Q: The target is a putative regulatory protein of the ArsR family.

Target sequence: MSMKDAVFSRDPDDVRAEPAPDLRPVEGPEADEDLARLAKALGHPTRVMILRRVRVRDGCTCTELVGELGLAQSTVSEHLRVLREAGLVHASEGEAPRNPYRADVHRLRRLKALVGSL

Starting binder sequence: PPSIKEQNEEGLRQLRARVEGMKMKEVKKHFMQLVESLEKMVKTMPDKPFFEPTETAMDILLGQ

Computed backbone of the complex, before any changes:
């Protein structure tokens, strides 16, 4: 049993399709640290462009992003890793670079809440 | 209707203004890196649409 389901997780690696709302505060030291991590991940326009595509398509591969962005595979893969480490995307099962990535809906809602308090 | 160049310039102006108004120094630093990188990309690719005509600074920051 996980406290995350009852209180809303602060775990950035926890990719959830579950409907439980995130009730964590949008101010204070934990919120500030969380927002700083998200801002760092989004501090590159290519990563913002990747996130926008992955969010819309629900299942976007590194290979597809390479073709669309015109960047080297290693460059796109590194950007995906940065986004994944921030919890903004997650990789589905399968081998890179063909495994699909999906945006983390709960992490995006957290981002909206944190940025909205600014 | 605004050109791609005009849309990019307006979007950057709005984004920069929103980020410059942020109070949290570490967060502002990272989003200023985004702004500066976008300004450079727009300069080198002026015909590429980086912003939609009605897109707000918040839409851009959220990757929408």
């Amino acid at each position: 049993m996980s406290m995350k389901d009852a209180v809303f997780s602060r775990d950035p690696d926890d990719v959830r399709a579950e409907p439980a709302p995130d009730l964590r505060p949008v101010e204070g030291p934990e919120a500030d640290e969380d927002l700083a991590r998200l801002a760092k991940a989004l501090g590159h326009p290519t990563r913002v462009m990747i996130l926008r595509r992955v969010r819309v398509r629900d299942g976007c591969t590194c290979t597809e992003l390479v073709g669309e962005l015109g960047l080297a595979q290693s460059t796109v893969s590194e950007h995906l890793r940065v986004l994944r480490e921030a919890g903004l995307v997650h990789a589905s099962e399968g081998e890179a670079p063909r495994n699909p990535y999906r945006a983390d809906v709960h992490r995006l809602r957290r981002l909206k809440a944190l940025v909205g308090s600014l | 209707p605004p050109s791609i160049k005009e849309q990019n310039e307006e979007g950057l102006r709005q984004l920069r203004a929103r980020v410059e108004g942020m109070k949290m120094k570490e967060v502002k630093k990272h989003f200023m890196q985004l702004v500066e990188s976008l300004e450079k990309m727009v300069k080198t690719m002026p015909d590429k649409p980086f912003f939609e005509p009605t897109e707000t600074a918040m839409d851009i920051l959220l990757g929408q």

A: The structures and their effects on binding all come from computer predictions, not measurements.

Q: What do H30M, F31L and F50W do to the binder in the first trial?

A: The modelled interaction gets much weaker. Originally, binder His30 lies against target Ala39 and Lys40, Phe31 against target Ala39, and Phe50 against target Met49. The variant cannot be placed reliably, and no single change can be blamed.

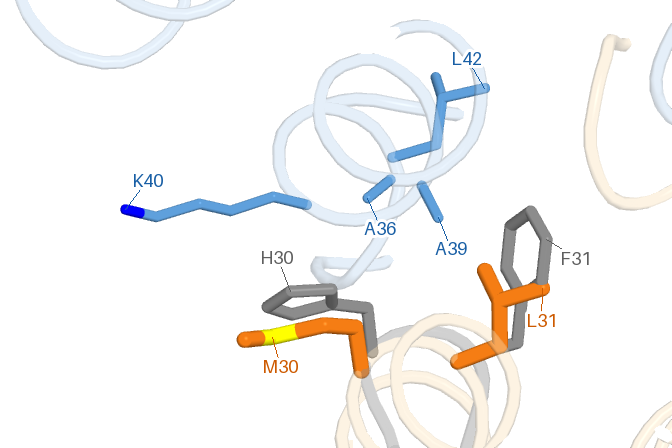
H30M and F31L overlaid on the earlier pose, with old side chains gray, new ones orange, and target Ala36, Ala39, Lys40 and Leu42 blue. The close-ups each come from a single predicted structure, whose polar contacts are dashed; the text follows the consensus of the predictions, so the two can differ.

Q: What about P49I, in the binder's third helix?

A: It ranks far higher and becomes the running best. Neither side chain touches the target steadily, but the binder shifts. Its Glu52 now meets target Arg52 and forms a salt bridge with Arg53, while its Leu62 leaves target Lys112 and Val115. Removing proline's backbone constraint may let the helix settle differently.

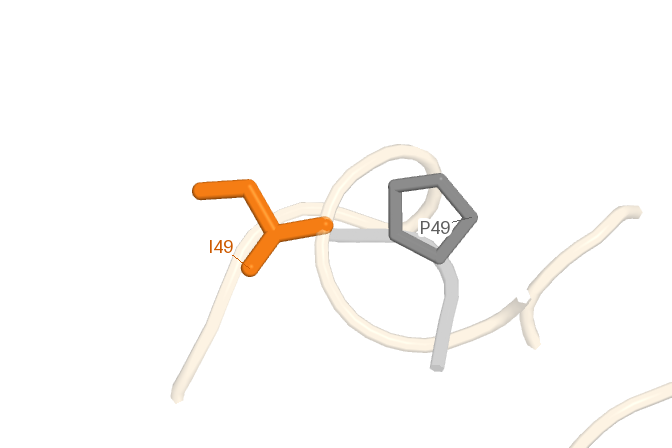
P49I, with no target residue near enough to show.

Q: With Ile49 kept, how do E26L and A57K fare?

A: They are predicted to impair binding severely. Beforehand, binder Glu26 rests on target Ala36, and Ala57 grazes target Val48. A long, charged lysine may fit poorly beside that valine, but there is no dependable new pose to check.

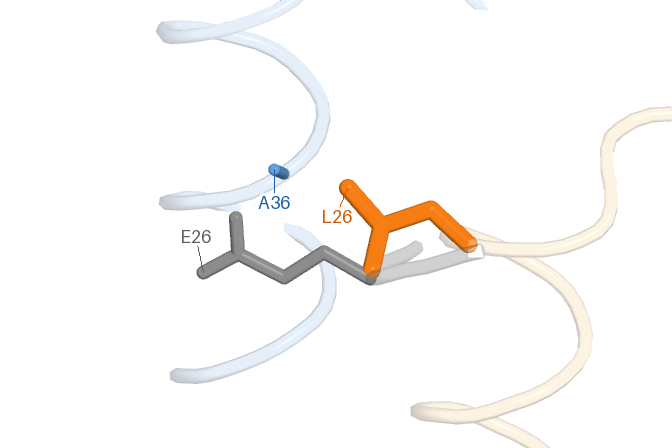
E26L beside target Ala36.

Q: And H30D, E55M and G63S?

A: These are expected to hurt badly. Binder His30 contacts target Ala39 and Lys40, Glu55 brushes target Arg52, and Gly63 has no steady partner. Losing the histidine ring could cost packing, though the variant's placement is uncertain.

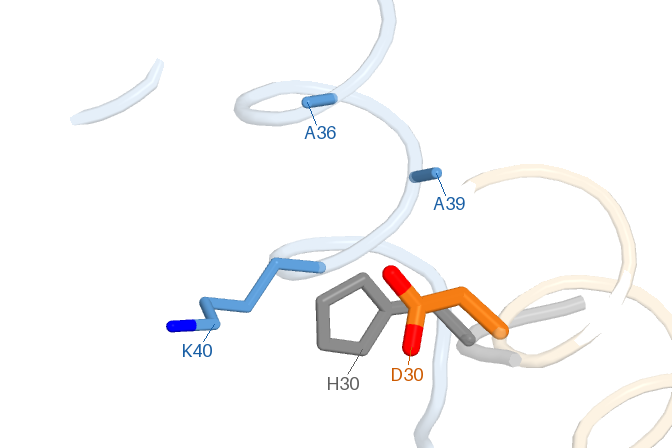
H30D near target Ala36, Ala39 and Lys40.

Q: What happens with S37G and K48Q?

A: The modelled interaction gets stronger, so both join the running best. Binder position 37, in the second helix, goes from resting on target Pro45 to skimming it, and position 48 has no steady contact either way. Binder Asp59 also loses its salt bridge to target Arg55. The contacts do not explain the gain.

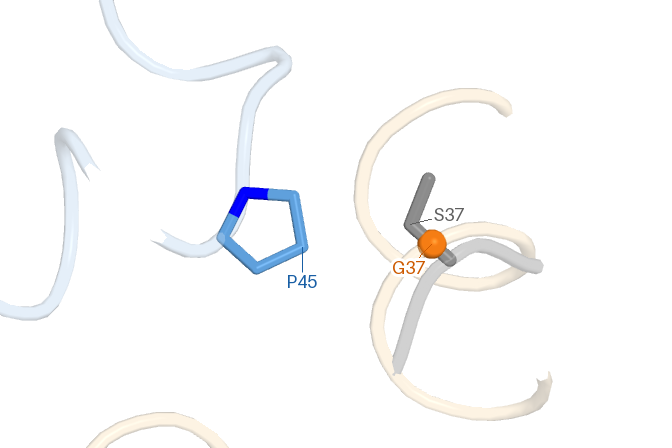
S37G beside target Pro45.

Q: How about L38F and L61Q?

A: That pair ranks lower. Binder Phe38 extends the leucine's contact with target Pro45 to Val48 and Met49, but Gln61 gives up target Val115. The pose shifts, and binder Phe31 also leaves that valine. The lost hydrophobic packing may outweigh what the ring adds.

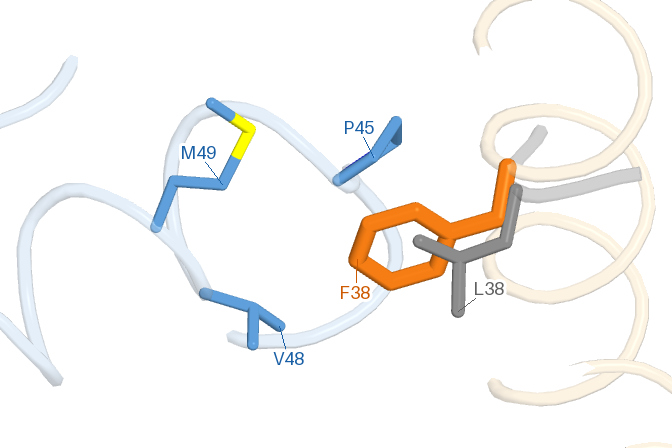
L38F with target Pro45, Val48 and Met49.

Q: And L38I with L61F, at the same positions?

A: They are predicted to be very harmful. Binder Ile38 hardly reaches target Pro45, and position 61 trades target Val115 for Val48. The binder moves, bringing its Met58 onto target Val115 but pulling its Met24 off target Leu118. Both changes stay hydrophobic, so shape probably matters too.

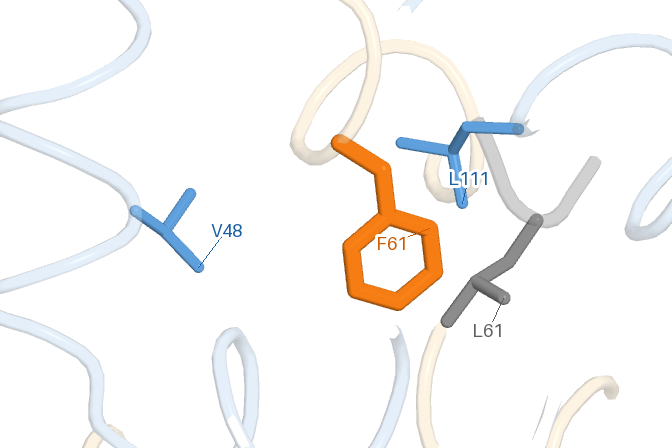
L61F near target Val48 and Leu111, with the old binder overlaid on the new pose.

Q: What comes of M24Q, E52D and L61K?

A: The design ranks far lower, with no trustworthy pose. In the running best, binder Met24 reaches from a loop to target Asp32 and Leu118, Glu52 pairs with target Arg53, and Leu61 covers target Val115. Polar replacements may spoil the hydrophobic contacts, and the shorter aspartate may miss the salt bridge.

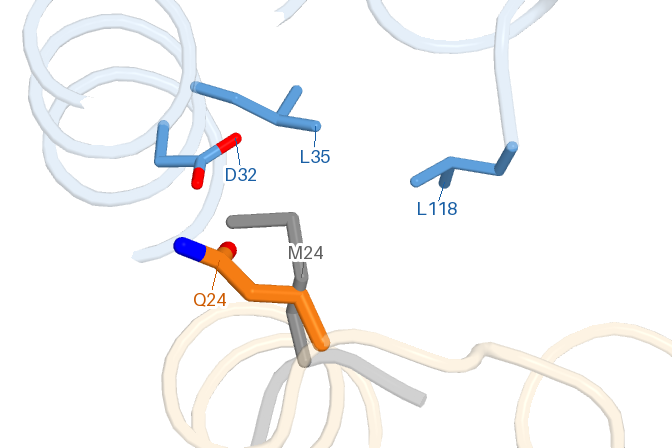
M24Q near target Asp32, Leu35 and Leu118.

Q: What do E26V, L38V and D59L do?

A: They are predicted to be harmless but no real help, so the running best stays. Binder Val26 only grazes target Ala36, while Val38 keeps target Pro45. Position 59 swaps a salt bridge to target Lys112 for faint contact with Phe8 and Arg52. New packing, including binder Met41 on target Met49, may offset the losses.

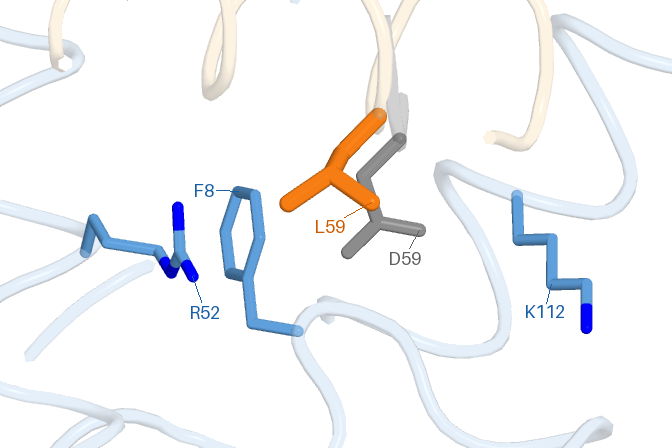
D59L with target Phe8, Arg52 and Lys112.

Q: How does the trial of R18L and V27W go?

A: The modelled interaction weakens sharply. Replacing Arg18, in the binder's first helix, removes a hydrogen bond to the backbone of target Val115. Binder Trp27 keeps target Leu35 and Ala36 and adds Leu118, but the pose shifts and binder Met24 loses its partners. The bulky ring may crowd it out.

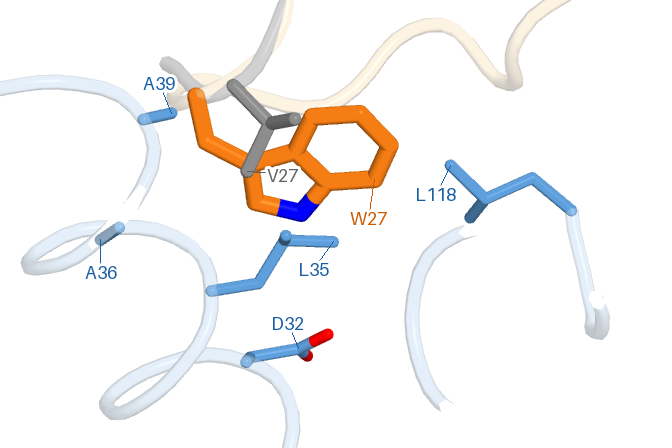
V27W among target Asp32, Leu35, Ala36, Ala39 and Leu118.

Q: And M24N with L34S?

A: They are expected to hurt greatly, and the binder's position becomes unclear. Its Met24 normally meets target Asp32 and Leu118, and its Leu34, in the second helix, covers target Gly43, Pro45 and Val48. Small polar side chains probably suit these mostly nonpolar surfaces poorly.

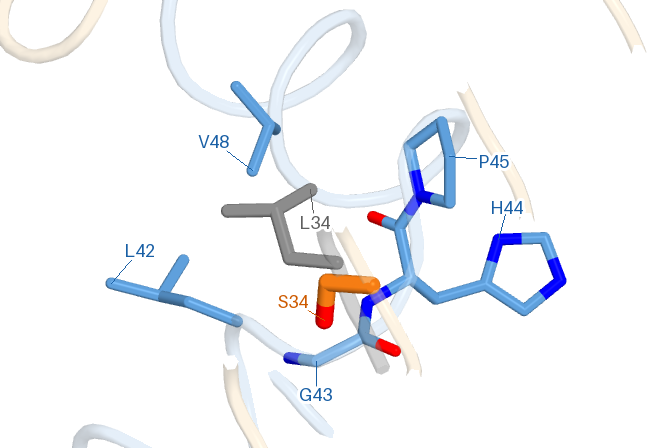
L34S overlaid on the earlier pose, near target Gly43, Pro45 and Val48.

Q: What does L34A do alone?

A: It ranks far lower. Binder Ala34 retains target Gly43 but no longer reaches Pro45 or Val48. The binder shifts, its Glu52 losing packing against target Arg52 and its Pro53 leaving target Met49. In this design, the leucine seems to steady the pose.

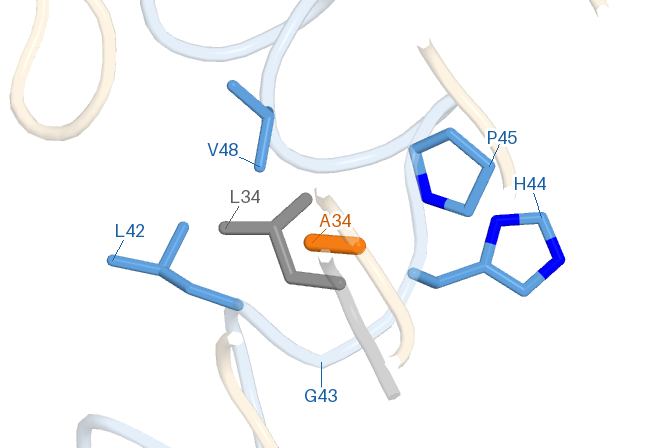
L34A near target Gly43, Pro45 and Val48.

Q: What about V27I and D59Q?

A: Predicted binding is about the same, and neither is kept. Like the valine, binder Ile27 sits against target Leu35 and Ala36. Binder Gln59 loses the salt bridge to target Lys112 but touches target Ala6 and hydrogen-bonds to the backbone of Val7. That may compensate, even as packing on target Leu111 and Val115 is lost.

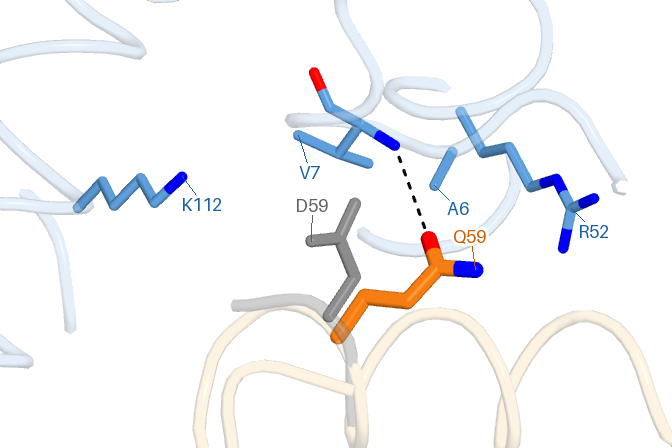
D59Q with target Ala6, Val7, Arg52 and Lys112.

Q: And Q7M, in the binder's first helix?

A: This change is predicted to impair binding greatly. Neither side chain has a steady target contact, yet the pose moves, separating binder Phe31 from target Val115 and binder Pro53 from target Met49. The contacts do not reveal why it moves.

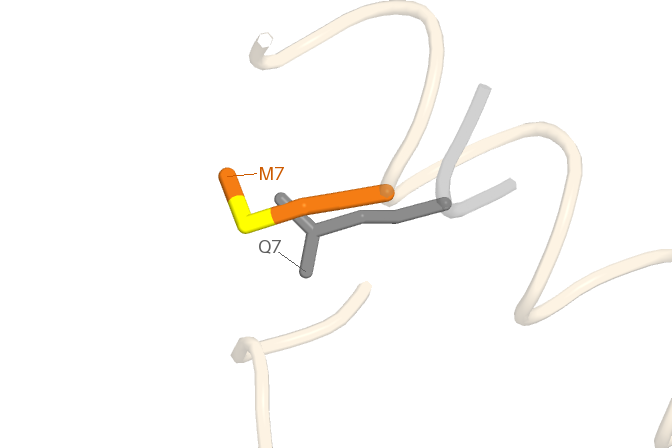
Q7M, with no target residue close enough to draw.

Q: How do F31M, G37L and I60N fare?

A: The modelled interaction gets much weaker, with no reliable arrangement. Before, binder Phe31 contacts target Ala39 and Val115, Gly37 skims target Pro45, and Ile60 leans on target Leu111. Losing the ring, adding bulk at 37 or making 60 polar could each contribute.

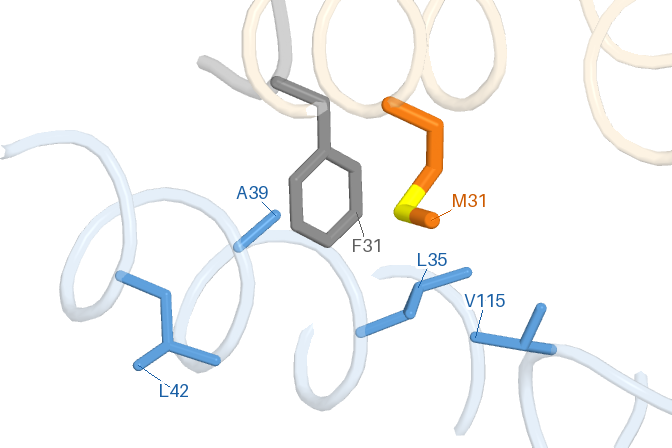
F31M among target Leu35, Ala39, Leu42 and Val115.

Q: What about L34D and P53R?

A: Together they are predicted to be very harmful. Charges replace binder Leu34, which faces target Gly43, Pro45 and Val48, and binder Pro53, which faces target Met49. Burying charge there is probably costly, although no clear pose emerges.

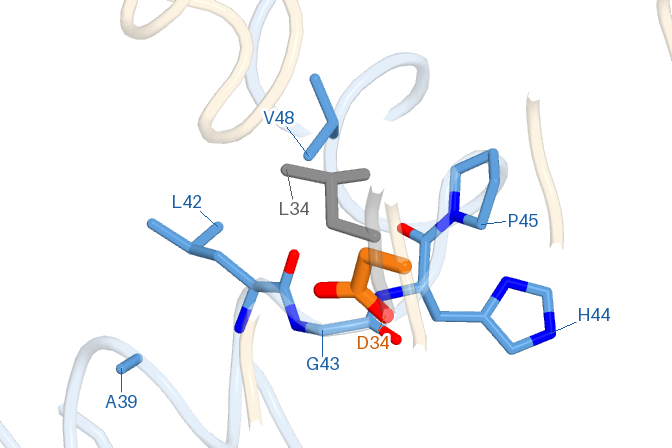
L34D overlaid on the earlier pose, near target Gly43, Pro45 and Val48.

Q: And L34A, F50I and P53A?

A: This combination is expected to help and becomes the running best. Binder Ala34 again keeps only target Gly43. Target Met49 stays in contact with binder position 53, is newly brushed by Ile50, and gains packing from binder Met41 and Ile49. Binder Asp59 regains its salt bridge to target Arg55. Since L34A alone ranks far lower, the third-helix changes may allow a fit that accommodates it, but their effects cannot be separated.

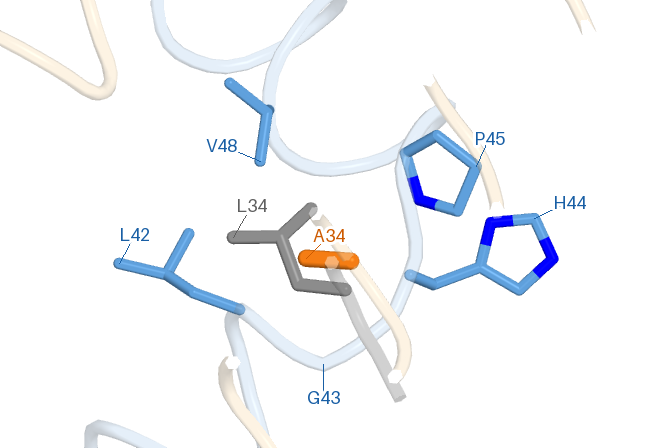
L34A beside target Gly43, Pro45 and Val48.

Q: On that design, what does G37Y do?

A: It ranks lower. Where glycine only grazes target Pro45, binder Tyr37 lies against target His44 and Pro45, and binder Ile60 gains target Leu108. These added contacts leave the drop unexplained, though the ring may be awkward to accommodate.

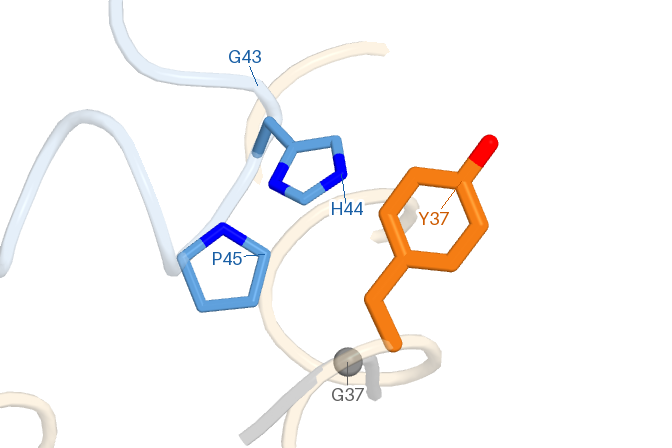
G37Y with target Gly43, His44 and Pro45.

Q: Which design is best overall?

A: The one carrying L34A, S37G, K48Q, P49I, F50I and P53A. It ranks far higher than the start, and its interface is predicted with confidence.

Final binder sequence: PPSIKEQNEEGLRQLRARVEGMKMKEVKKHFMQAVEGLEKMVKTMPDQIIFEATETAMDILLGQ

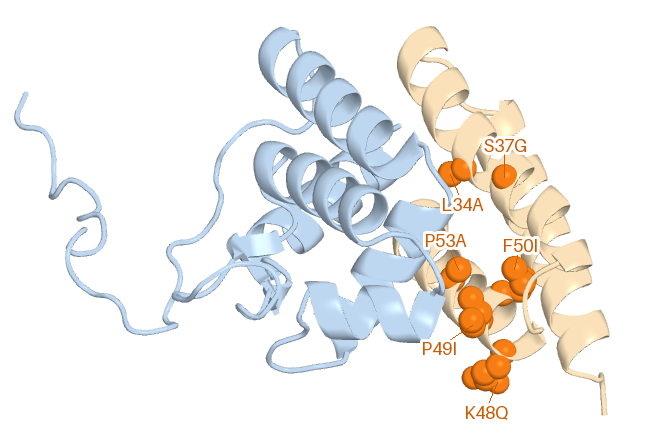
The final complex, with the target pale blue, the binder pale orange and changed side chains as orange spheres.

Q: What does this target want from a binder?

A: The predictions favor hydrophobic coverage of its helices. Binder Met22 and Met24 cover target Leu118, while binder Val27, His30 and Phe31 line the target surface from Leu35 to Lys40. An aliphatic side chain at binder position 38 suits target Pro45. Binder Met41, Met45, Ile49 and Ala53 surround target Met49, and binder Ile60 and Leu61 meet target Leu111 and Val115.

The favored design also sets acidic residues against basic ones: binder Glu52 with target Arg53, Glu55 with target Arg52, and Asp59 with target Arg55 and Lys112, though Asp59 appears replaceable. Binder Arg18 adds a hydrogen bond to the target backbone.

Isoleucine in place of proline at binder position 49 gives the clearest predicted gain. Glycine is favored over tyrosine at 37, and alanine at 34 is favored only alongside F50I and P53A. The predictions argue against polar or charged replacements at binder positions 24, 34, 60 and 61, although that evidence comes from combined changes, and against adding a large ring simply to gain contacts.